# Side-chain swaps in a minibinder against a SpoU-type methyltransferase

A loop glutamate stands out at this site, offering a negative charge beside exposed backbone and a small hydrophobic patch. It belongs to the target, a tRNA/rRNA methyltransferase SpoU type domain-containing protein from Myxococcia.

Target sequence: MPLRPRPDRHVFPTLPRRPIRMVLDGVSYLPNIGTMFRLCDAFRVERLYVCGYDLEPHRRRLLSAAAGTVGWVPWESRPDALGVVRESREAGYTVAAIELAEGSVAPESMRTDAPMCLVIGAERHGVSAEVLSLADQLVEIPSDGFGGSINLTTAAAIVLYAASRGYPLPPDP

Starting 67-residue binder: MSKYKHYRQTPEEEERVKRLAEEIFRENGVPDERARILIAAALKVPVEDAEEFLREQIRILAEQAAR

Folding the sequences together gives this model.
């Protein structure tokens, strides 16, 4: 990938973002949330939704974990992921859930023909049953290894990279 | 939040839920891709609730198709 100048930090928040909503369903481990902010910055997603966990009491720790990206990545806390998913479907988004168990498509095979609502859950319990029941596709990362699941932020990075190829950004001004 | 937080089915329970889901899906003509999604969701609920969960999802799909 060619090197290019980064935009001015006051201009960057006004640049177009990919029509991908990133939804964290019940994720409460601040280092993982911080990494998710950095991924949403790197892939310029539309908005990060932190569901089922109130970030306001943890703002100082979040700022450190997210390497400052809290300041320009659009985000909000929500009481649950189901509400965000329902709103997204009404707005024409297709729902993709990242499941670390048996699934139906590899990341490179995701449908990207509509705006995407991408959901990932906590490692202990995954995506909630109600959200899964509304998903349009499940995305799994193929594994040829012996080990179990991979870290949630690693899975999200792989899926976001694959998704970003289906939602190219216009050139920066 | 899911109302079924922190529940984990045993491997034996998972097999029972999968067999039940396959029977229900065959009865109702659920496409394979949807079936996989519904199975994944059903494994997130207590085993004693899984059948009702699956049948409710099937009723919703059937009502939407009939309209």
């Amino acid at each position: 990938m060619p090197l290019r100048p980064r935009p001015d930090r006051h201009v960057f928040p006004t640049l177009p973002r990919r029509p991908i909503r990133m939804v964290l369903d019940g994720v409460s481990y601040l280092p993982n949330i911080g990494t998710m902010f950095r991924l949403c910055d790197a892939f310029r997603v539309e908005r990060l939704y932190v569901c089922g966990y109130d970030l306001e009491p943890h703002r100082r720790r979040l700022l450190s974990a997210a390497a400052g990206t809290v300041g320009w990545v659009p985000w909000e806390s929500r009481p649950d992921a189901l509400g965000v998913v329902r709103e997204s479907r009404e707005a024409g988004y297709t729902v993709a859930a990242i499941e670390l168990a048996e699934g139906s498509v590899a990341p490179e095979s995701m449908r990207t023909d509509a705006p995407m609502c991408l959901v990932i859950g906590a490692e202990r319990h995954g995506v909630s049953a109600e959200v899964l029941s509304l998903a349009d596709q499940l995305v799994e990362i193929p594994s040829d290894g012996f080990g179990g699941s991979i870290n949630l932020t690693t899975a999200a990075a792989i899926v976001l990279y694959a998704a970003s190829r289906g939602y190219p950004l216009p050139p920066d001004p | 939040m899911s109302k079924y937080k922190h529940y984990r089915q045993t491997p034996e329970e998972e097999e029972r839920v999968k067999r039940l889901a396959e029977e229900i899906f065959r009865e109702n003509g659920v496409p394979d891709e949807r079936a996989r999604i519904l199975i994944a969701a059903a494994l997130k609920v207590p085993v004693e609730d899984a059948e009702e969960f699956l049948r409710e999802q099937i009723r919703i799909l059937a009502e939407q198709a009939a309209r």

Binder Lys44 pairs with that glutamate, target Glu99. All structures and binding outcomes here come from computation, and none from measurement. Each variant is compared with the current lead, initially the starting design, and every swap is in the binder.

## Arg34 to Gln and Lys44 to Glu

These two helix 2 swaps are predicted to be very harmful. In the lead, Arg34 hydrogen-bonds to the target's Ala135 backbone, while Lys44 engages its Glu99 side chain and His125 backbone. The variant cannot be placed reliably. Repulsion between glutamates is plausible, but neither swap is isolated.

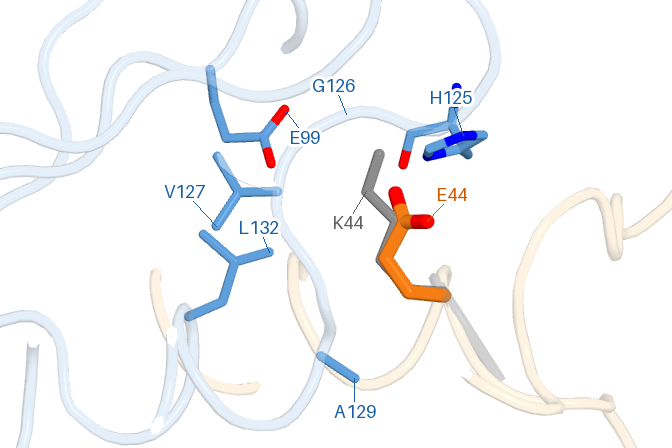
Lys44 (gray) to Glu (orange), overlaid on the earlier pose, with target residues including Glu99 and His125 in blue. The close-ups each come from a single predicted structure, whose polar contacts are dashed; the text follows the consensus of the predictions, so the two can differ.

## Arg36 to Thr

Computed binding drops sharply with Thr replacing Arg36 in helix 2. The arginine only grazes target Gly103, Ser104 and Leu138, so its contacts don't explain why the variant lacks a dependable pose.

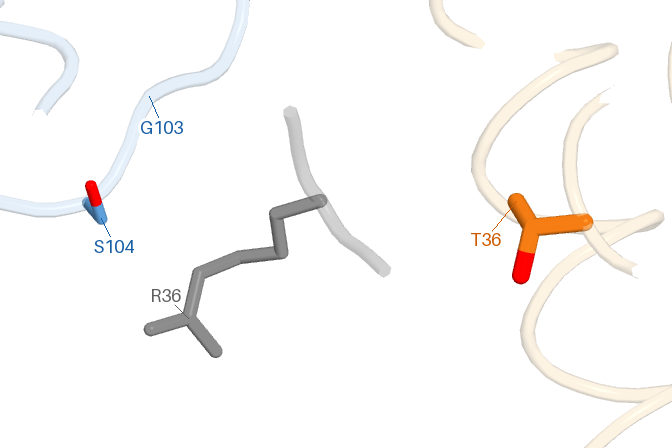
Arg36 to Thr on the earlier pose, near target Gly103 and Ser104.

## Arg34 to Asn and Lys44 to Asp

The calculation strongly disfavors this pair and finds no convincing complex. Both side chains shorten and lose their positive charge, and an acid would again face target Glu99. Either swap could be responsible.

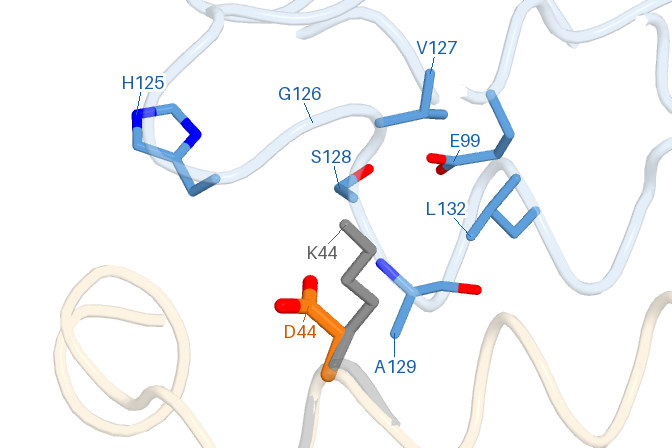
Lys44 to Asp on the earlier pose, near target Glu99 and His125.

## Val45 to Tyr

Tyr at this loop position is predicted to be harmless, but is not kept. It rests against target Ala129, which Val only skims. Binder Lys18 gains a salt bridge to target Glu102, perhaps offset by lost contacts with target Glu130 and Leu132.

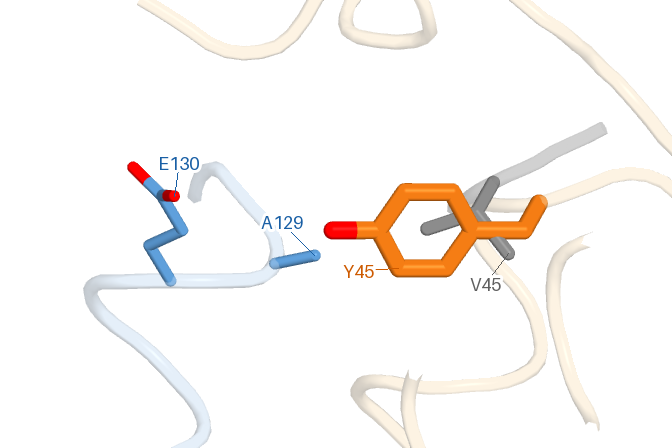
Val45 to Tyr beside target Ala129 and Glu130.

## Arg36 to His

Swapping Arg36 for His is expected to reduce affinity severely. No trustworthy pose emerges. Since Thr fares similarly, arginine's charge or helix-forming tendency may matter more than its light contacts.

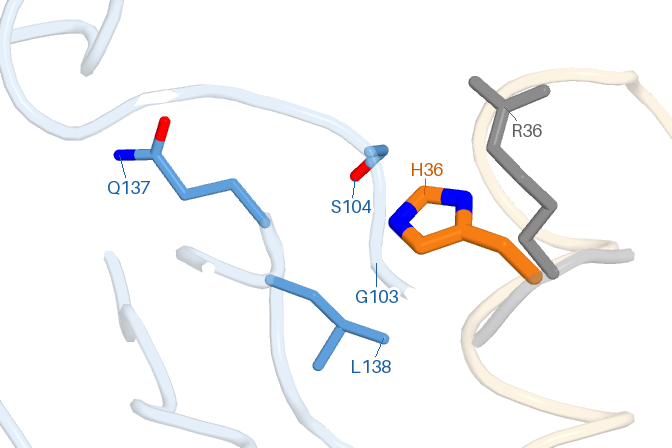
Arg36 to His on the earlier pose, near target Gly103, Ser104 and Leu138.

## Arg8 to His and Phe53 to Trp

The modelled interaction gets much weaker with these swaps, leaving the pose uncertain. In the lead, loop residue Arg8 brushes target Arg124, and Phe53 in helix 3 sits against target Ala129. Trp may be too bulky, but the effects cannot be separated.

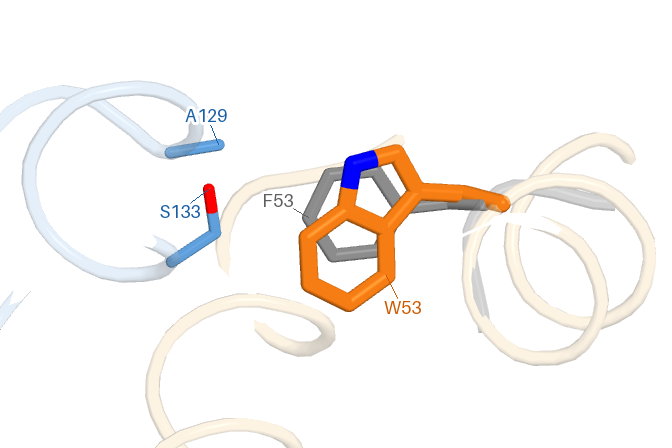
Phe53 to Trp on the earlier pose, near target Ala129 and Ser133.

## Ile37 to Leu

This helix 2 swap is predicted to be helpful, and the variant becomes the current lead. Packing shifts from target Ala135 and Leu138 to target Asp136, Gln137 and Leu138. Binder Lys3 and Phe53 gain contacts with target Glu130, and binder Leu61 with target Leu134. The benefit may reflect this wider resettling more than leucine itself.

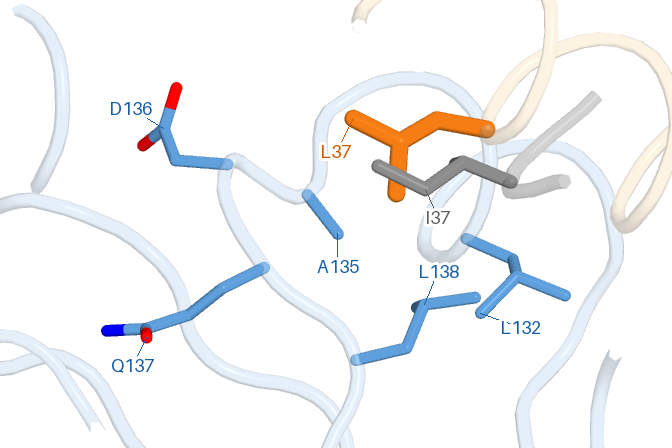
Ile37 to Leu against target Ala135 through Leu138.

## Tyr4 to Trp

Computed binding holds level with Trp4 in the N-terminal loop, so the lead stays. Either aromatic ring lies against target Glu130.

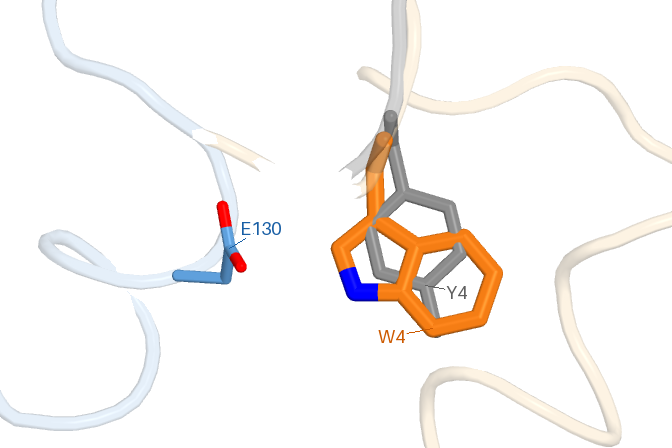
Tyr4 to Trp beside target Glu130.

## Lys44 to Val

Val in place of Lys44 is expected to reduce affinity. Lys makes the salt bridge to target Glu99 and hydrogen bonds to the target backbone at His125 and Val127. Val simply leans on target Ala129. Binder His6 picks up a bond to the target's His125 backbone, apparently too little to replace the ammonium group.

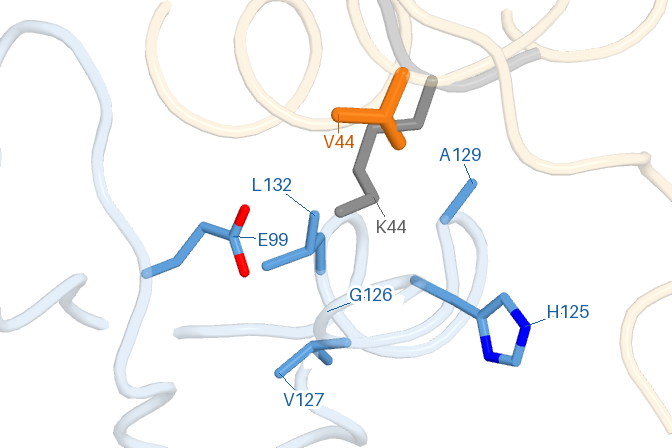
Lys44 to Val among target Glu99, His125, Val127 and Ala129.

## Met1 to Lys

The calculation is indifferent to Lys at the first position, and Met stays. Both hydrogen-bond to target Asp80 through backbone, which probably makes the side chain unimportant.

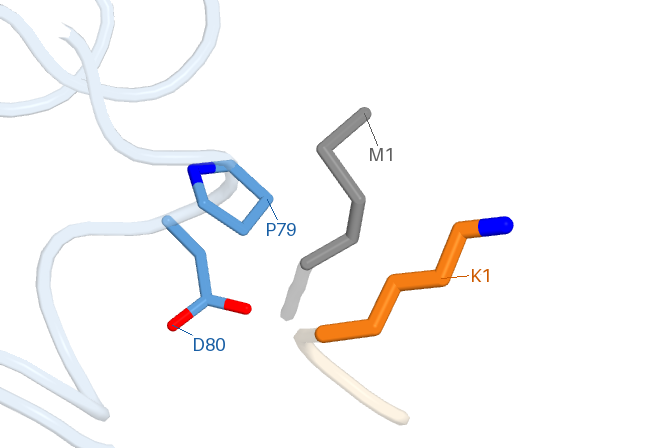
Met1 to Lys near target Pro79 and Asp80.

## Ile60 to Val

Trimming Ile60 to Val in helix 3 is predicted to be harmless, and is not carried forward. Ile skims target Leu134, and Val skims target Arg86 and Leu134, so little packing seems at stake.

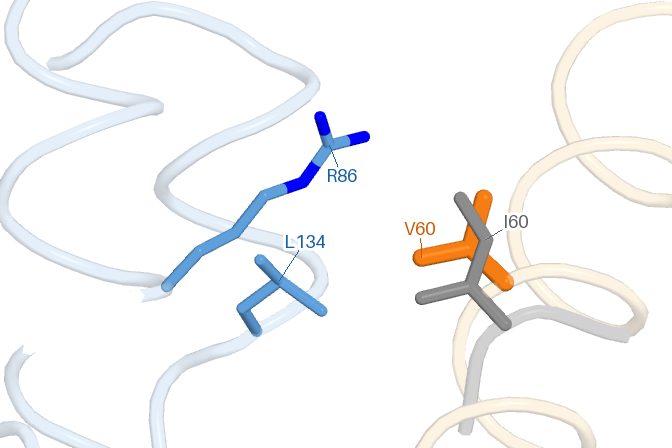
Ile60 to Val near target Arg86 and Leu134.

## Leu61 to Tyr

This neighboring swap makes the modelled interaction far weaker. Leu nestles against target Leu134, whereas Tyr holds no lasting contact. Binder Arg34 also loses a salt bridge to target Asp136, and binder Leu38 leaves target Ser133. The larger, more polar ring probably fits poorly and unsettles nearby contacts.

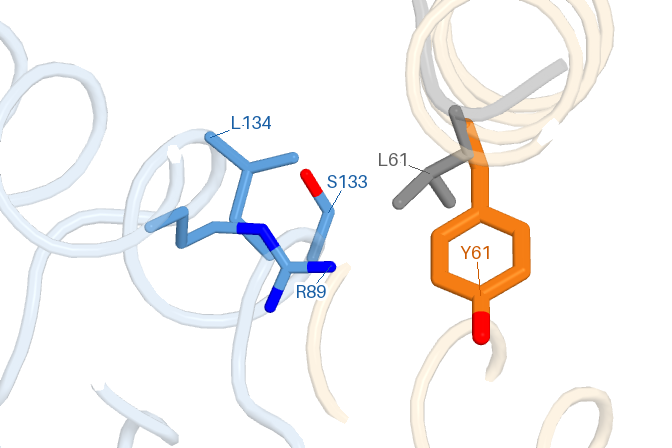
Leu61 to Tyr near target Arg89, Ser133 and Leu134.

## Val45 to Ile

Ile at position 45 is strongly disfavored by the calculation. Val's faint contact with target Ala129 doesn't explain the loss of a reliable pose, and neither does size alone, since Tyr is tolerated.

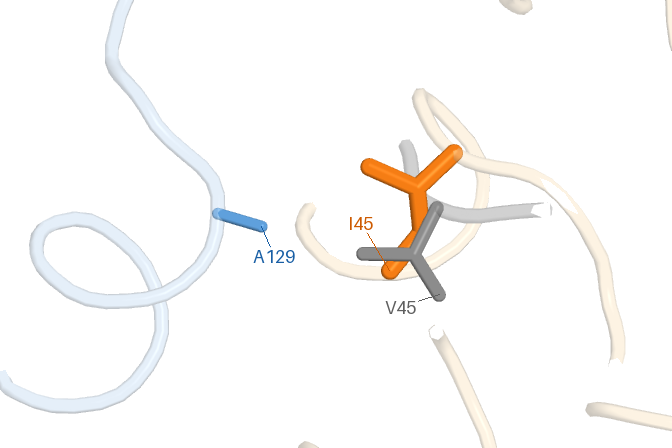
Val45 to Ile on the earlier pose, beside target Ala129.

## Tyr4 to Trp and Gln64 to Leu

Together these swaps are expected to enhance affinity, and both enter the current lead. Trp4 keeps the packing against target Glu130. In helix 3, Gln64's hydrogen bond to target Arg89 gives way to glancing contacts with target Arg89 and Leu134. Trp4 alone is neutral, which points to Leu64 or the combination, though the contacts offer no clear reason.

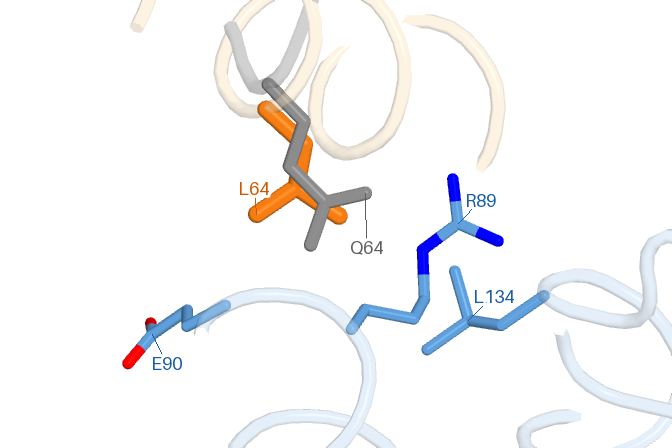
Gln64 to Leu near target Arg89, Glu90 and Leu134.

## His6 to Asn

Computed binding is essentially unchanged by this loop swap, so His remains. Both side chains lie against target His125. Binder Lys44 loses its bond to the target's Val127 backbone, suggesting that this one bond is dispensable.

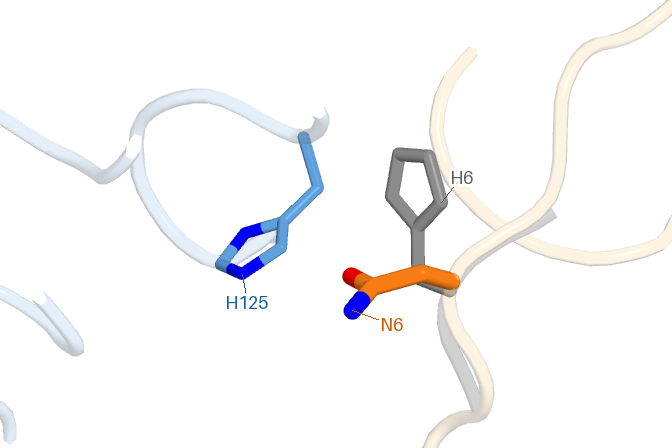
His6 to Asn beside target His125.

## Leu37 to Ile

Computed binding goes up when Ile returns, making this variant the current lead. Both residues cover target Ala135, Asp136 and Leu138, but Ile trades target Gln137 for Ser133. Since the opposite swap helps earlier, the preferred branching may depend on the rest of the binder, which now carries Trp4 and Leu64.

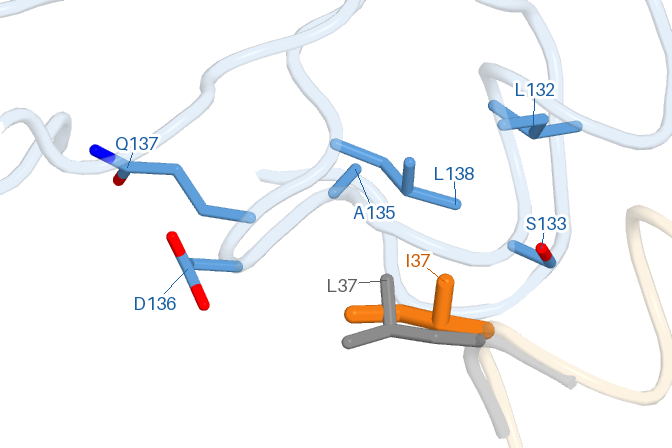
Leu37 to Ile among target Ser133, Ala135, Asp136 and Leu138.

## Arg34 to Asp

This charge reversal is predicted to be very harmful. Despite sitting near target Arg89, Arg34 forms a salt bridge with target Asp136 and hydrogen-bonds to the target backbone at Ser133 and Ala135. Asp keeps no stable contact, and binder Glu33 loses its salt bridge to target Arg111. Asp is probably both too short and repelled by target Asp136.

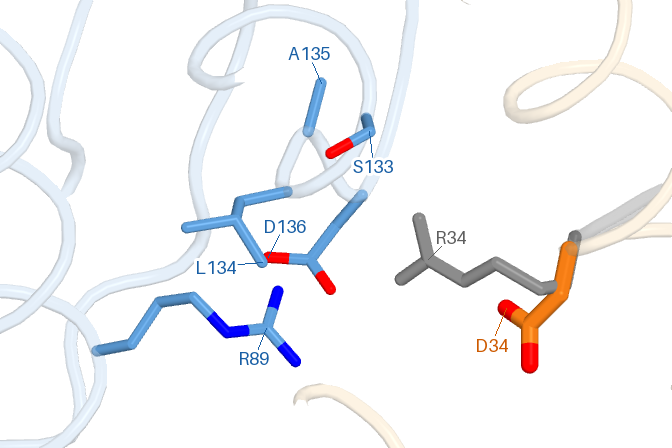
Arg34 to Asp near target Arg89, Ser133, Ala135 and Asp136.

## What this target wants from a binder

The best design is the Leu37 to Ile variant. It differs from the start only by Tyr4 to Trp and Gln64 to Leu, yet is strongly favored over it by the calculation and has a confidently modelled interface.

Final sequence: MSKWKHYRQTPEEEERVKRLAEEIFRENGVPDERARILIAAALKVPVEDAEEFLREQIRILAELAAR

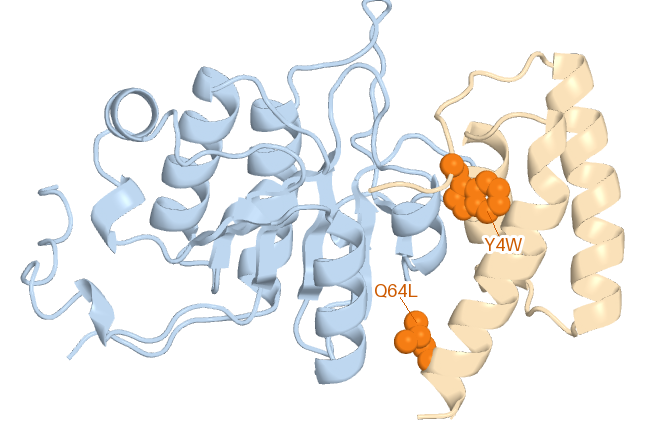
The final complex, with the target pale blue, the binder pale orange, and the changed side chains Trp4 and Leu64 as orange spheres.

The predictions favor two long, positive side chains on binder helix 2: Lys44 for target Glu99, and Arg34 for target Asp136. Each combines a salt bridge with hydrogen bonds to the target backbone. They also favor keeping binder Arg36, for reasons its contacts leave open.

Between these anchors, the modelled interface uses a branched aliphatic residue at binder position 37 and small Ala41. Helix 3 adds Phe53 against target Ala129 and Glu130, and Leu61 against target Leu134. Binder Trp4 and Leu64 are favored as a pair, while positions 1, 6 and 60 tolerate the swaps tried.

The calculation disfavors acids at the anchors, Val at 44, Thr or His at 36, Tyr at 61 and Ile at 45. As binder positions 36 and 45 show, a light contact does not guarantee that a swap is predicted to be harmless.